A nanobody against a hemerythrin-like protein from Asticcacaulis

An arginine, long and positively charged, stands among acidic, amide and hydrophobic side chains on a largely helical surface of the target, a hemerythrin-like domain-containing protein from Asticcacaulis. The binder is a 118-residue nanobody. All structures and binding effects described here are computed, and none has been measured.

Target sequence: MNDLRLEAGLCDLNGRHDLYGFIHKGLRKAQAEMLVRLGNEDMITASGRQTLADLRRLLALAALHIQHEETFVHPHMEDAALLERQHDHHRDTFQRLENLIRGIEGAPSALVPAHARRLYLAFGHYVAQDLLHMYEEETVAQPHLWAAMTDAQIGAIEGAIMSSISPQNMAAFMDLIVPALSPAERATLPVAKI

Starting nanobody: QVQLQESGGGLVQAGGSLRLSCAASGTSIYGYPVGWYRQAPGKEREFVATIIGDVLTDYADSVKGRFTISRDNAKNTVYLQMNSLKPEDTAVYYCAVNIGSYKGTKYWGQGTQVTVSS

This is the structural model for those sequences.
Amino acid sequence: MNDLRLEAGLCDLNGRHDLYGFIHKGLRKAQAEMLVRLGNEDMITASGRQTLADLRRLLALAALHIQHEETFVHPHMEDAALLERQHDHHRDTFQRLENLIRGIEGAPSALVPAHARRLYLAFGHYVAQDLLHMYEEETVAQPHLWAAMTDAQIGAIEGAIMSSISPQNMAAFMDLIVPALSPAERATLPVAKI
Amino acid sequence: QVQLQESGGGLVQAGGSLRLSCAASGTSIYGYPVGWYRQAPGKEREFVATIIGDVLTDYADSVKGRFTISRDNAKNTVYLQMNSLKPEDTAVYYCAVNIGSYKGTKYWGQGTQVTVSS
């Protein structure tokens, strides 16, 4: 990616609807914290096992998020092929990460540290790839949406996504997103009044 | 591309249990929403349960607490455990998965009959 477009302000919001920003802040924060936890904890302990459960929840939310993009956002793009190939790679990675979690759970206690290191390295690799993927969405895909659509149309897409989410899953997404937002951003949320 | 095959239906007495399976072939369905739906004679097909990943589940109100959706990734299979069955649960049960590059393509299984006698 050539960052000269970014430094020239070509990706600035300029009052436009930010379809990706809040959820991607949530994912960035959760992934960074999970990477720290996977490195800091012994997976044989109760706290370590809770980290594995939390990782499963994070991966499921990530999988649901990319499904929302493919169902509700990508149909409005002229070419989503790169993003969807990146999503397919993510799905393969989610399966491999789940297999690594199961490897920890099934390992003899003496082998848990080796299995935990495999998960730690694999998750770090996924985080690097997802950071680049989210950068592509916010710096290339989103400006293309702005050029093709009004903010009312983009808001309708966001509304359709929100309406597709059960109350339980919405609570899980808001638990991810709200702590990742700045105070000014948090004040703009419709659910901030709850 | 993907093919879904349900199994595990049959006749059961009220209060009994059944486990349905949805085996996928052609491609991995991990990371896509997978759901169970049912259709009683003369009625519209209705939502029963969904799962994405191993842990994000959702249920129709009529089955909450009685039905549990789960998956076995090694077998590319999703399950529906149905407990405390009622005659009202009698229907053909279908599994479905949303797959596709954009707009999401839903693939359906052929269905499996569940009959709950009173």
């Amino acid at each position: 990616m050539n960052d000269l477009r970014l430094e020239a302000g070509l990706c600035d919001l300029n009052g436009r609807h930010d379809l990706y920003g809040f959820i991607h802040k949530g994912l960035r924060k959760a992934q960074a914290e999970m990477l720290v936890r996977l490195g800091n904890e012994d997976m044989i302990t109760a706290s370590g096992r809770q980290t594995l459960a939390d990782l499963r929840r994070l991966l499921a939310l990530a999988a649901l998020h990319i499904q929302h993009e493919e169902t509700f956002v990508h149909p409005h793009m002229e070419d989503a092929a790169l993003l969807e190939r990146q999503h397919d790679h993510h799905r393969d990675t989610f399966q491999r990460l789940e297999n690594l979690i199961r490897g920890i759970e099934g390992a003899p206690s003496a082998l848990v540290p080796a299995h935990a290191r495999r998960l730690y390295l694999a998750f770090g690799h996924y985080v690097a790839q997802d950071l680049l993927h989210m950068y592509e969405e916010e710096t290339v895909a989103q400006p293309h949406l702005w050029a093709a659509m009004t903010d009312a149309q983009i808001g309708a897409i966001e509304g359709a996504i929100m309406s597709s989410i059960s109350p339980q899953n919405m609570a899980a997404f808001m638990d991810l997103i709200v702590p990742a937002l700045s105070p000014a951003e948090r004040a703009t949320l419709p659910v901030a009044k709850i | 591309q993907v093919q879904l095959q349900e199994s595990g239906g049959g006749l059961v007495q009220a209060g009994g249990s059944l486990r349905l399976s949805c085996a996928a072939s052609g491609t991995s369905i991990y990371g896509y929403p997978v759901g169970w739906y049912r259709q009683a004679p003369g009625k519209e097909r209705e939502f029963v349960a969904t799962i994405i990943g191993d842990v994000l589940t959702d249920y129709a109100d009529s089955v909450k607490g009685r039905f549990t959706i789960s998956r076995d990734n090694a077998k590319n299979t999703v399950y529906l455990q149905m407990n405390s069955l009622k005659p009202e649960d009698t229907a053909v049960y279908y599994c479905a998965v949303n797959i596709g590059s954009y707009k999401g393509t839903k693939y359906w299984g052929q269905g499996t009959q569940v009959t709950v006698s009173s």

That arginine is target Arg91. Nanobody residues are numbered sequentially, without an antibody numbering scheme, and every change is to the nanobody, in its binding loops CDR1, CDR2 and CDR3.

Variant 1. The change p.Tyr30Phe removes a hydroxyl from CDR1. The starting design has no reliable pose, so Tyr30 has no assignable contacts. The variant scores below the start and is dropped. Its placement is also uncertain, leaving no structural explanation.

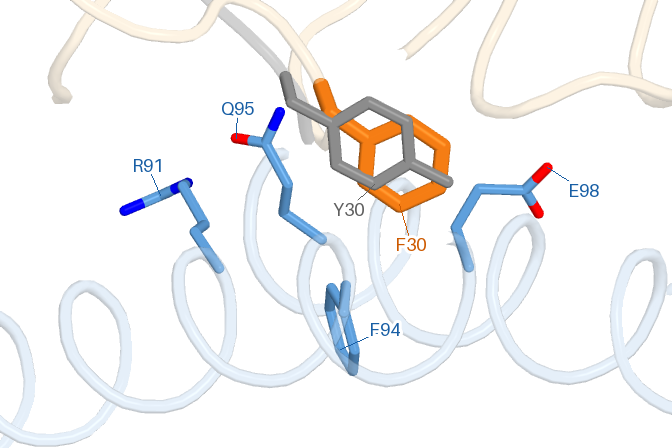
The change p.Tyr30Phe with target Arg91, Phe94, Gln95 and Glu98; in close-ups the old side chain is gray, the new one orange and target residues blue. Throughout, dashed lines are the polar contacts of just the one model drawn; the text follows the consensus of the predictions, so the two can differ.

Variant 2. In p.Gly31Glu, an acidic side chain replaces a CDR1 glycine whose contacts are likewise unknown. This is predicted to weaken binding, and Gly31 stays. No dependable pose emerges to show whether size or charge is responsible.

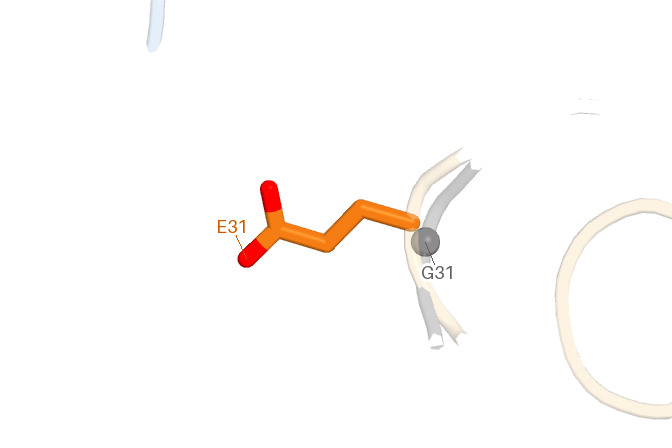
The change p.Gly31Glu, with the old binder laid onto the new pose and no target residue near enough to draw.

Variant 3. In CDR3, p.Tyr102Lys exchanges an aromatic residue, also without defined contacts, for a flexible cation. The variant scores above the start and becomes the best design so far. An interface can now be described, although Lys102 makes no consistent contact. Its charge may suit the acidic target residues nearby, Glu70 and Glu84, but the contacts do not establish this.

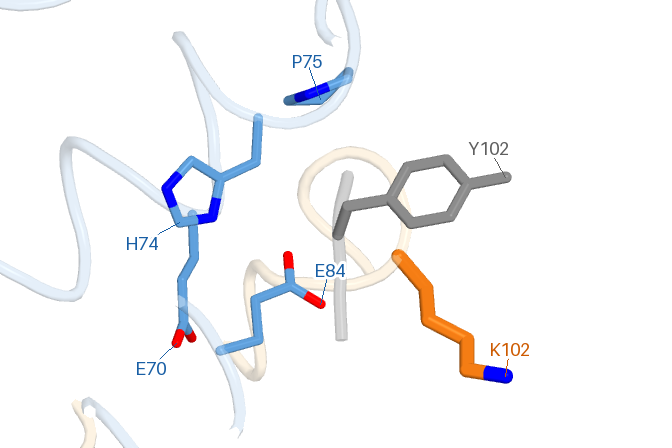
The change p.Tyr102Lys with target Glu70, His74, Pro75 and Glu84.

Variant 4. The change p.Leu56Ile alters a CDR2 leucine that rests against target Ala60, Leu61, Leu64 and Asn169. It is predicted to weaken binding greatly, so leucine is retained. The variant has no reliable pose. Isoleucine is similarly hydrophobic but branches nearer the backbone, suggesting that this mostly nonpolar patch is selective for shape.

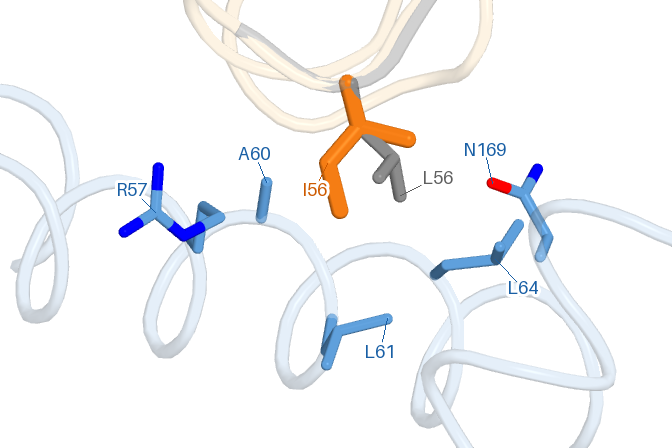
The change p.Leu56Ile with target Ala60, Leu61, Leu64 and Asn169.

Variant 5. The change p.Asp54Gln neutralizes and lengthens a CDR2 aspartate, which forms a salt bridge with target Arg102 but also lies against the like-charged target Glu98. It is predicted to be helpful and is carried forward. Gln54 packs against target Arg56 and Glu98. Relief of repulsion and added reach plausibly outweigh the lost salt bridge.

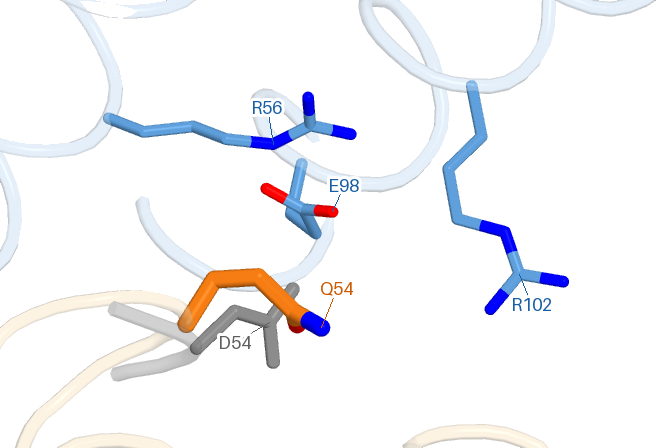
The change p.Asp54Gln with target Arg56, Glu98 and Arg102.

Variant 6. With p.Gln54Thr, a short, branched residue replaces the glutamine touching target Arg56 and Glu98. The result scores far below the best design so far and is discarded. Thr54 retains only the Glu98 contact, and binder Ser28 loses its hydrogen bond to target Gln95. Neutrality alone seems insufficient here; length probably matters too.

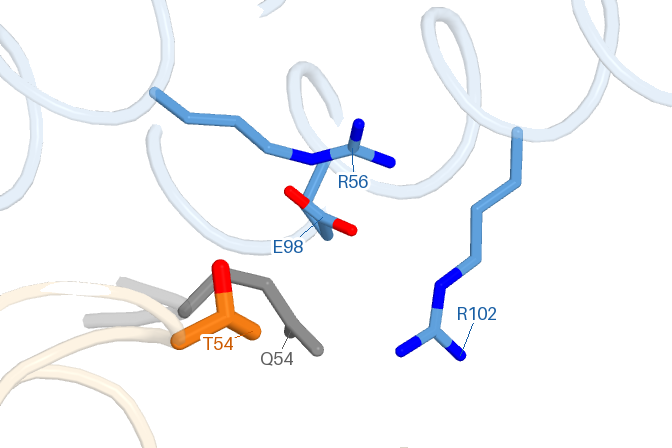
The change p.Gln54Thr with target Arg56, Glu98 and Arg102.

Variant 7. In CDR1, p.Tyr32Val removes the ring that lies against target Arg91. The change is predicted to be very harmful, and Tyr32 stays. The binder can no longer be placed with confidence. An aromatic ring offers arginine a broad surface, which valine probably cannot replace.

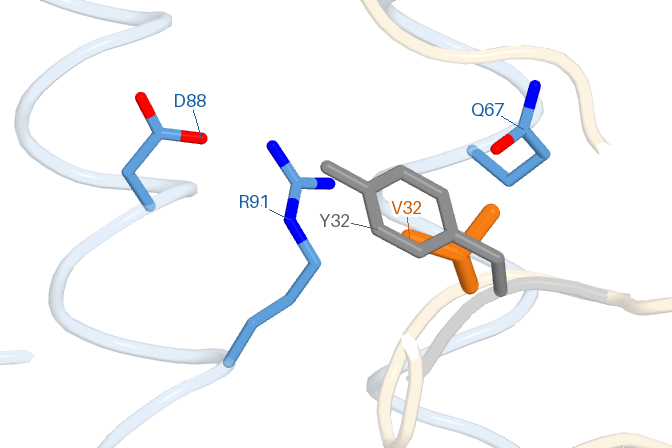
The change p.Tyr32Val with target Gln67, Asp88 and Arg91.

Variant 8. The combination p.Tyr30Phe/p.Tyr32Lys/p.Ile52Val spans CDR1 and CDR2. Beforehand, Tyr30 contacts target Phe94, Gln95 and Glu98, Tyr32 contacts target Arg91, and Ile52 contacts target Leu64. Together the changes are predicted to weaken binding sharply, and none is kept. The pose is uncertain. Lysine beside Arg91 could be repulsive and valine may fall short of Leu64, but these effects cannot be separated.

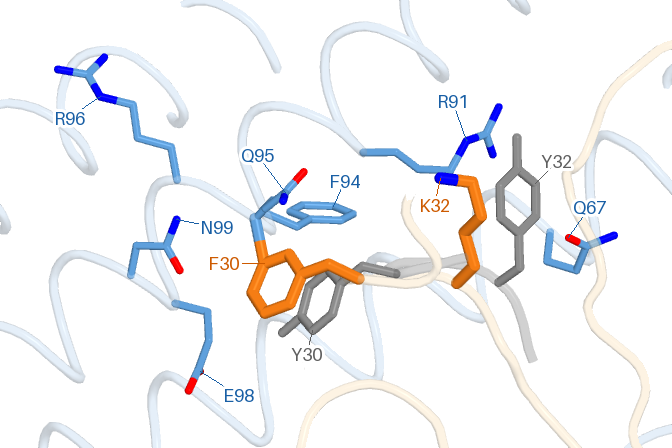
The changes p.Tyr30Phe/p.Tyr32Lys with target Arg91, Phe94, Gln95 and Glu98.

Variant 9. In p.Tyr32Pro/p.Gly100Leu/p.Ser101Gly, the ring against target Arg91 is replaced along with two CDR3 residues. Gly100 grazes target Gln67 and Glu70, while Ser101 grazes target Glu70 and Glu84. This variant scores far below the best design so far and is set aside. It has no dependable pose. Losing Tyr32 could suffice, given variant 7, though leucine may also sit poorly among polar neighbors.

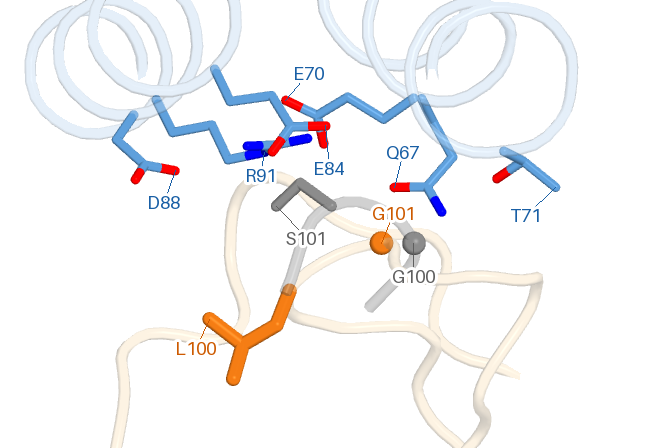
The changes p.Gly100Leu/p.Ser101Gly, with the variant laid onto the earlier design's pose, beside target Gln67, Glu70, Glu84 and Arg91.

Variant 10. The pair p.Tyr30Phe/p.Gln54Thr alters the ring on target Phe94, Gln95 and Glu98 and the glutamine on target Arg56 and Glu98. It is predicted to be harmful and is not adopted. Phe30 keeps the tyrosine's contacts, whereas Thr54 only brushes its partners, again suggesting insufficient reach. The loss is smaller than with p.Gln54Thr alone, so Phe30 may compensate in part.

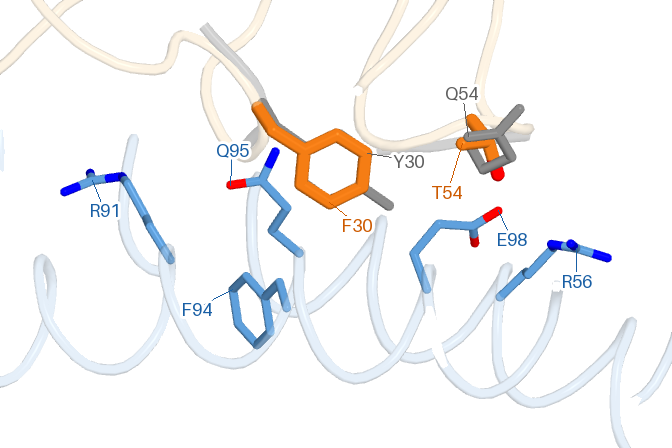
The changes p.Tyr30Phe/p.Gln54Thr with target Arg56, Phe94, Gln95 and Glu98.

Variant 11. The set p.Ile29Thr/p.Tyr30Phe/p.Gly31Ala rewrites a stretch of CDR1. Ile29 has no stable target contact, Tyr30 lies on target Phe94, Gln95 and Glu98, and Gly31 lightly touches target Ala63 and Arg91. The set is predicted to strengthen binding, and all three changes enter the best design so far. Thr29 still makes no lasting contact, Phe30 keeps the same partners, and Ala31 packs against Arg91. The added methyl may fill a small gap, but no single change can be credited.

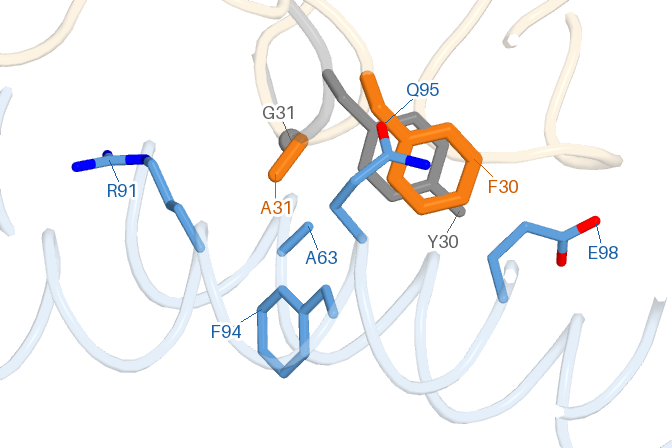
The changes p.Tyr30Phe/p.Gly31Ala with target Ala63, Arg91, Phe94, Gln95 and Glu98.

Variant 12. In p.Ser28Asn/p.Tyr32Thr/p.Thr57Arg, three contacting residues are replaced. Ser28 hydrogen-bonds to target Gln95, Tyr32 lies against target Arg91, and the backbone of Thr57 in CDR2 hydrogen-bonds to target Gln168. The variant scores far below the best design so far and is dropped. Asn28 keeps the bond and packs against Gln95, but Thr32 scarcely reaches Arg91, and binder Arg57 only grazes target Asn169. The Gln168 bond is gone, as is one from the backbone of binder Asn98 to target Gln67. Removal of the Tyr32 ring is again a plausible contributor, though it is not isolated.

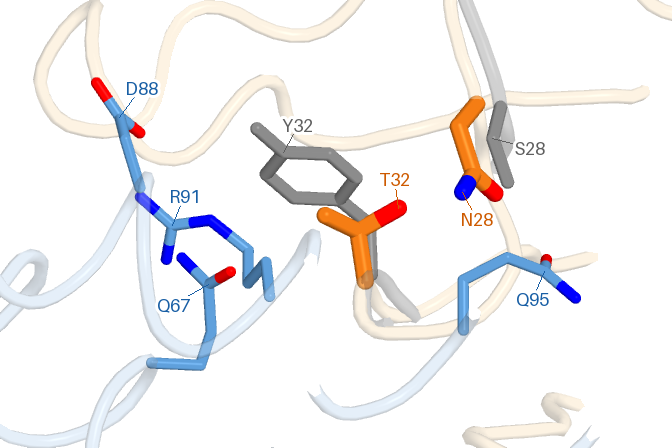
The changes p.Ser28Asn/p.Tyr32Thr with target Gln67, Asp88, Arg91 and Gln95.

Variant 13. The change p.Ala31Pro constrains the CDR1 backbone where alanine meets target Arg91. It is predicted to weaken binding substantially, so Ala31 remains. Pro31 touches target Ala63, Arg91 and Phe94, but binder Ile52 loses contact with Ala63. Proline may distort the loop or crowd its neighbors, at a cost that the wider contact does not repay.

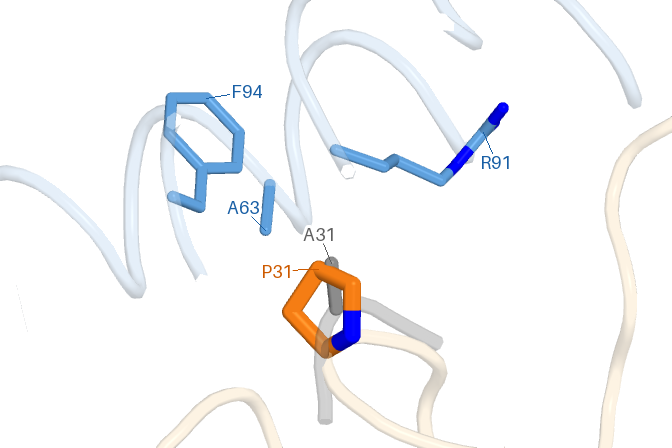
The change p.Ala31Pro with target Ala63, Arg91 and Phe94.

Variant 14. In CDR3, p.Asn98Asp/p.Gly100Ser adds a charge and a hydroxyl. Asn98 hydrogen-bonds through its backbone to target Gln67, and Gly100 sits at the edge of contact with target Gln67 and Glu70. The pair scores above the best design so far and takes its place. Asp98 preserves the backbone bond, while Ser100 packs against Gln67 and Glu70 and hydrogen-bonds to both and to target Arg91. A hydroxyl can donate and accept hydrogen bonds, which suits this mixed polar cluster. That is a likely source of the gain, although Asp98 may share in it.

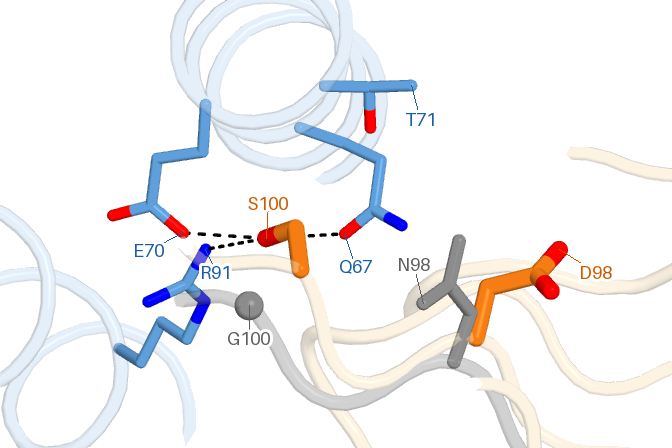
The changes p.Asn98Asp/p.Gly100Ser with target Gln67, Glu70, Thr71 and Arg91.

Variant 15. With p.Ser100Trp, a large aromatic residue replaces the serine bonded to target Gln67, Glu70 and Arg91. The change is predicted to be very harmful, and serine is kept. Trp100 loses those bonds and rests against target Thr71 instead. The position appears to suit a small polar group, consistent with variant 9, which carries leucine here.

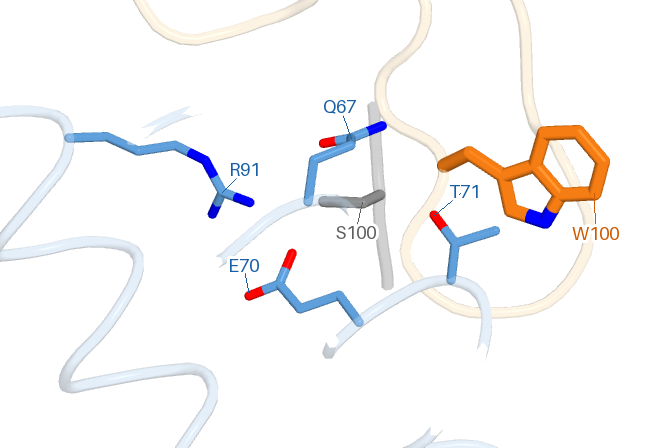
The change p.Ser100Trp with target Gln67, Glu70, Thr71 and Arg91.

Variant 16. The change p.Ile52Phe enlarges the CDR2 residue lying on target Ala63 and Leu64. The variant scores far below the best design so far and is not retained. Phe52 keeps both partners and also reaches target Gln67, so lost contacts do not explain the result. The rigid ring may fit the available space poorly.

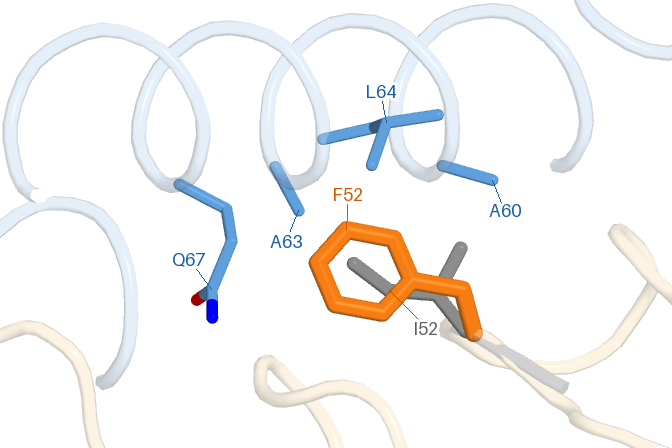
The change p.Ile52Phe with target Ala60, Ala63, Leu64 and Gln67.

Variant 17. In p.Phe30His, a smaller, polar ring replaces the one against target Phe94, Gln95 and Glu98. This is predicted to weaken binding, and Phe30 stays. His30 touches the same residues, so the difference may lie in poorer hydrophobic packing against Phe94.

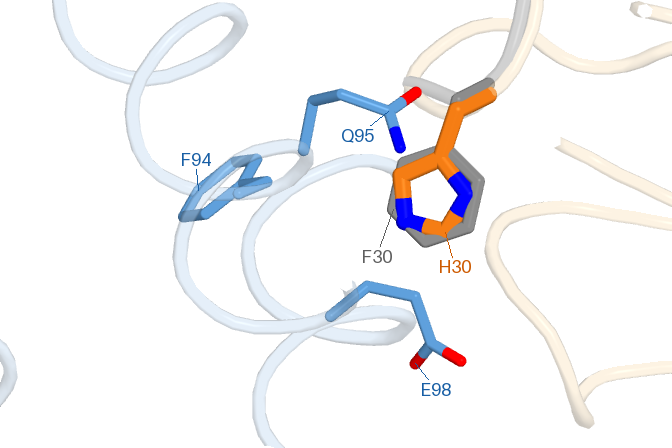
The change p.Phe30His with target Phe94, Gln95 and Glu98.

The best design overall is variant 14, which scores far above the start and has a confidently predicted interface. It carries p.Ile29Thr/p.Tyr30Phe/p.Gly31Ala/p.Asp54Gln/p.Asn98Asp/p.Gly100Ser/p.Tyr102Lys.

Final nanobody: QVQLQESGGGLVQAGGSLRLSCAASGTSTFAYPVGWYRQAPGKEREFVATIIGQVLTDYADSVKGRFTISRDNAKNTVYLQMNSLKPEDTAVYYCAVDISSKKGTKYWGQGTQVTVSS

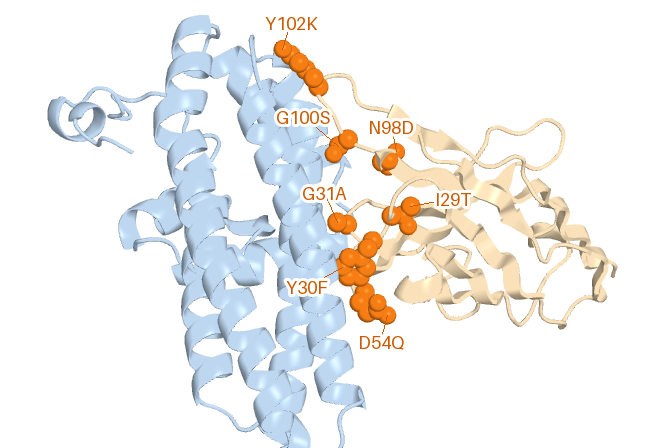
The whole final complex, with the target pale blue, the binder pale orange and side chains that differ from the start as orange spheres.

Around target Arg91, the predictions favor tyrosine at binder position 32, a small residue such as alanine at 31, and a small hydroxyl at 100 that also bonds to target Gln67 and Glu70. They favor a largely nonpolar aromatic ring at 30 against target Phe94, though phenylalanine gains over tyrosine only alongside other changes. In CDR2, Ile52 and Leu56 suit the hydrophobic patch of target Ala60, Leu61, Ala63 and Leu64, and a long, neutral glutamine at 54 spans target Arg56 and Glu98. Lysine is preferred to tyrosine at 102, where in the final model it hydrogen-bonds to the backbone of target Glu78 and, through its own backbone, to target Glu84.

The modelled interface also includes hydrogen bonds from binder Ser28 to target Gln95, binder Asp58 to target Ser166, and the backbones of binder Thr57 and Asp98 to target Gln168 and Gln67, respectively. Binder Pro33 packs against target Gln67, and binder Val55 against target Arg56 and Arg57, though neither is varied here. The predictions disfavor removing the ring at binder position 32, glutamate or proline at 31, histidine at 30, aspartate or threonine at 54, isoleucine at 56, and bulky aromatics at 52 or 100, even where a replacement touches more of the target.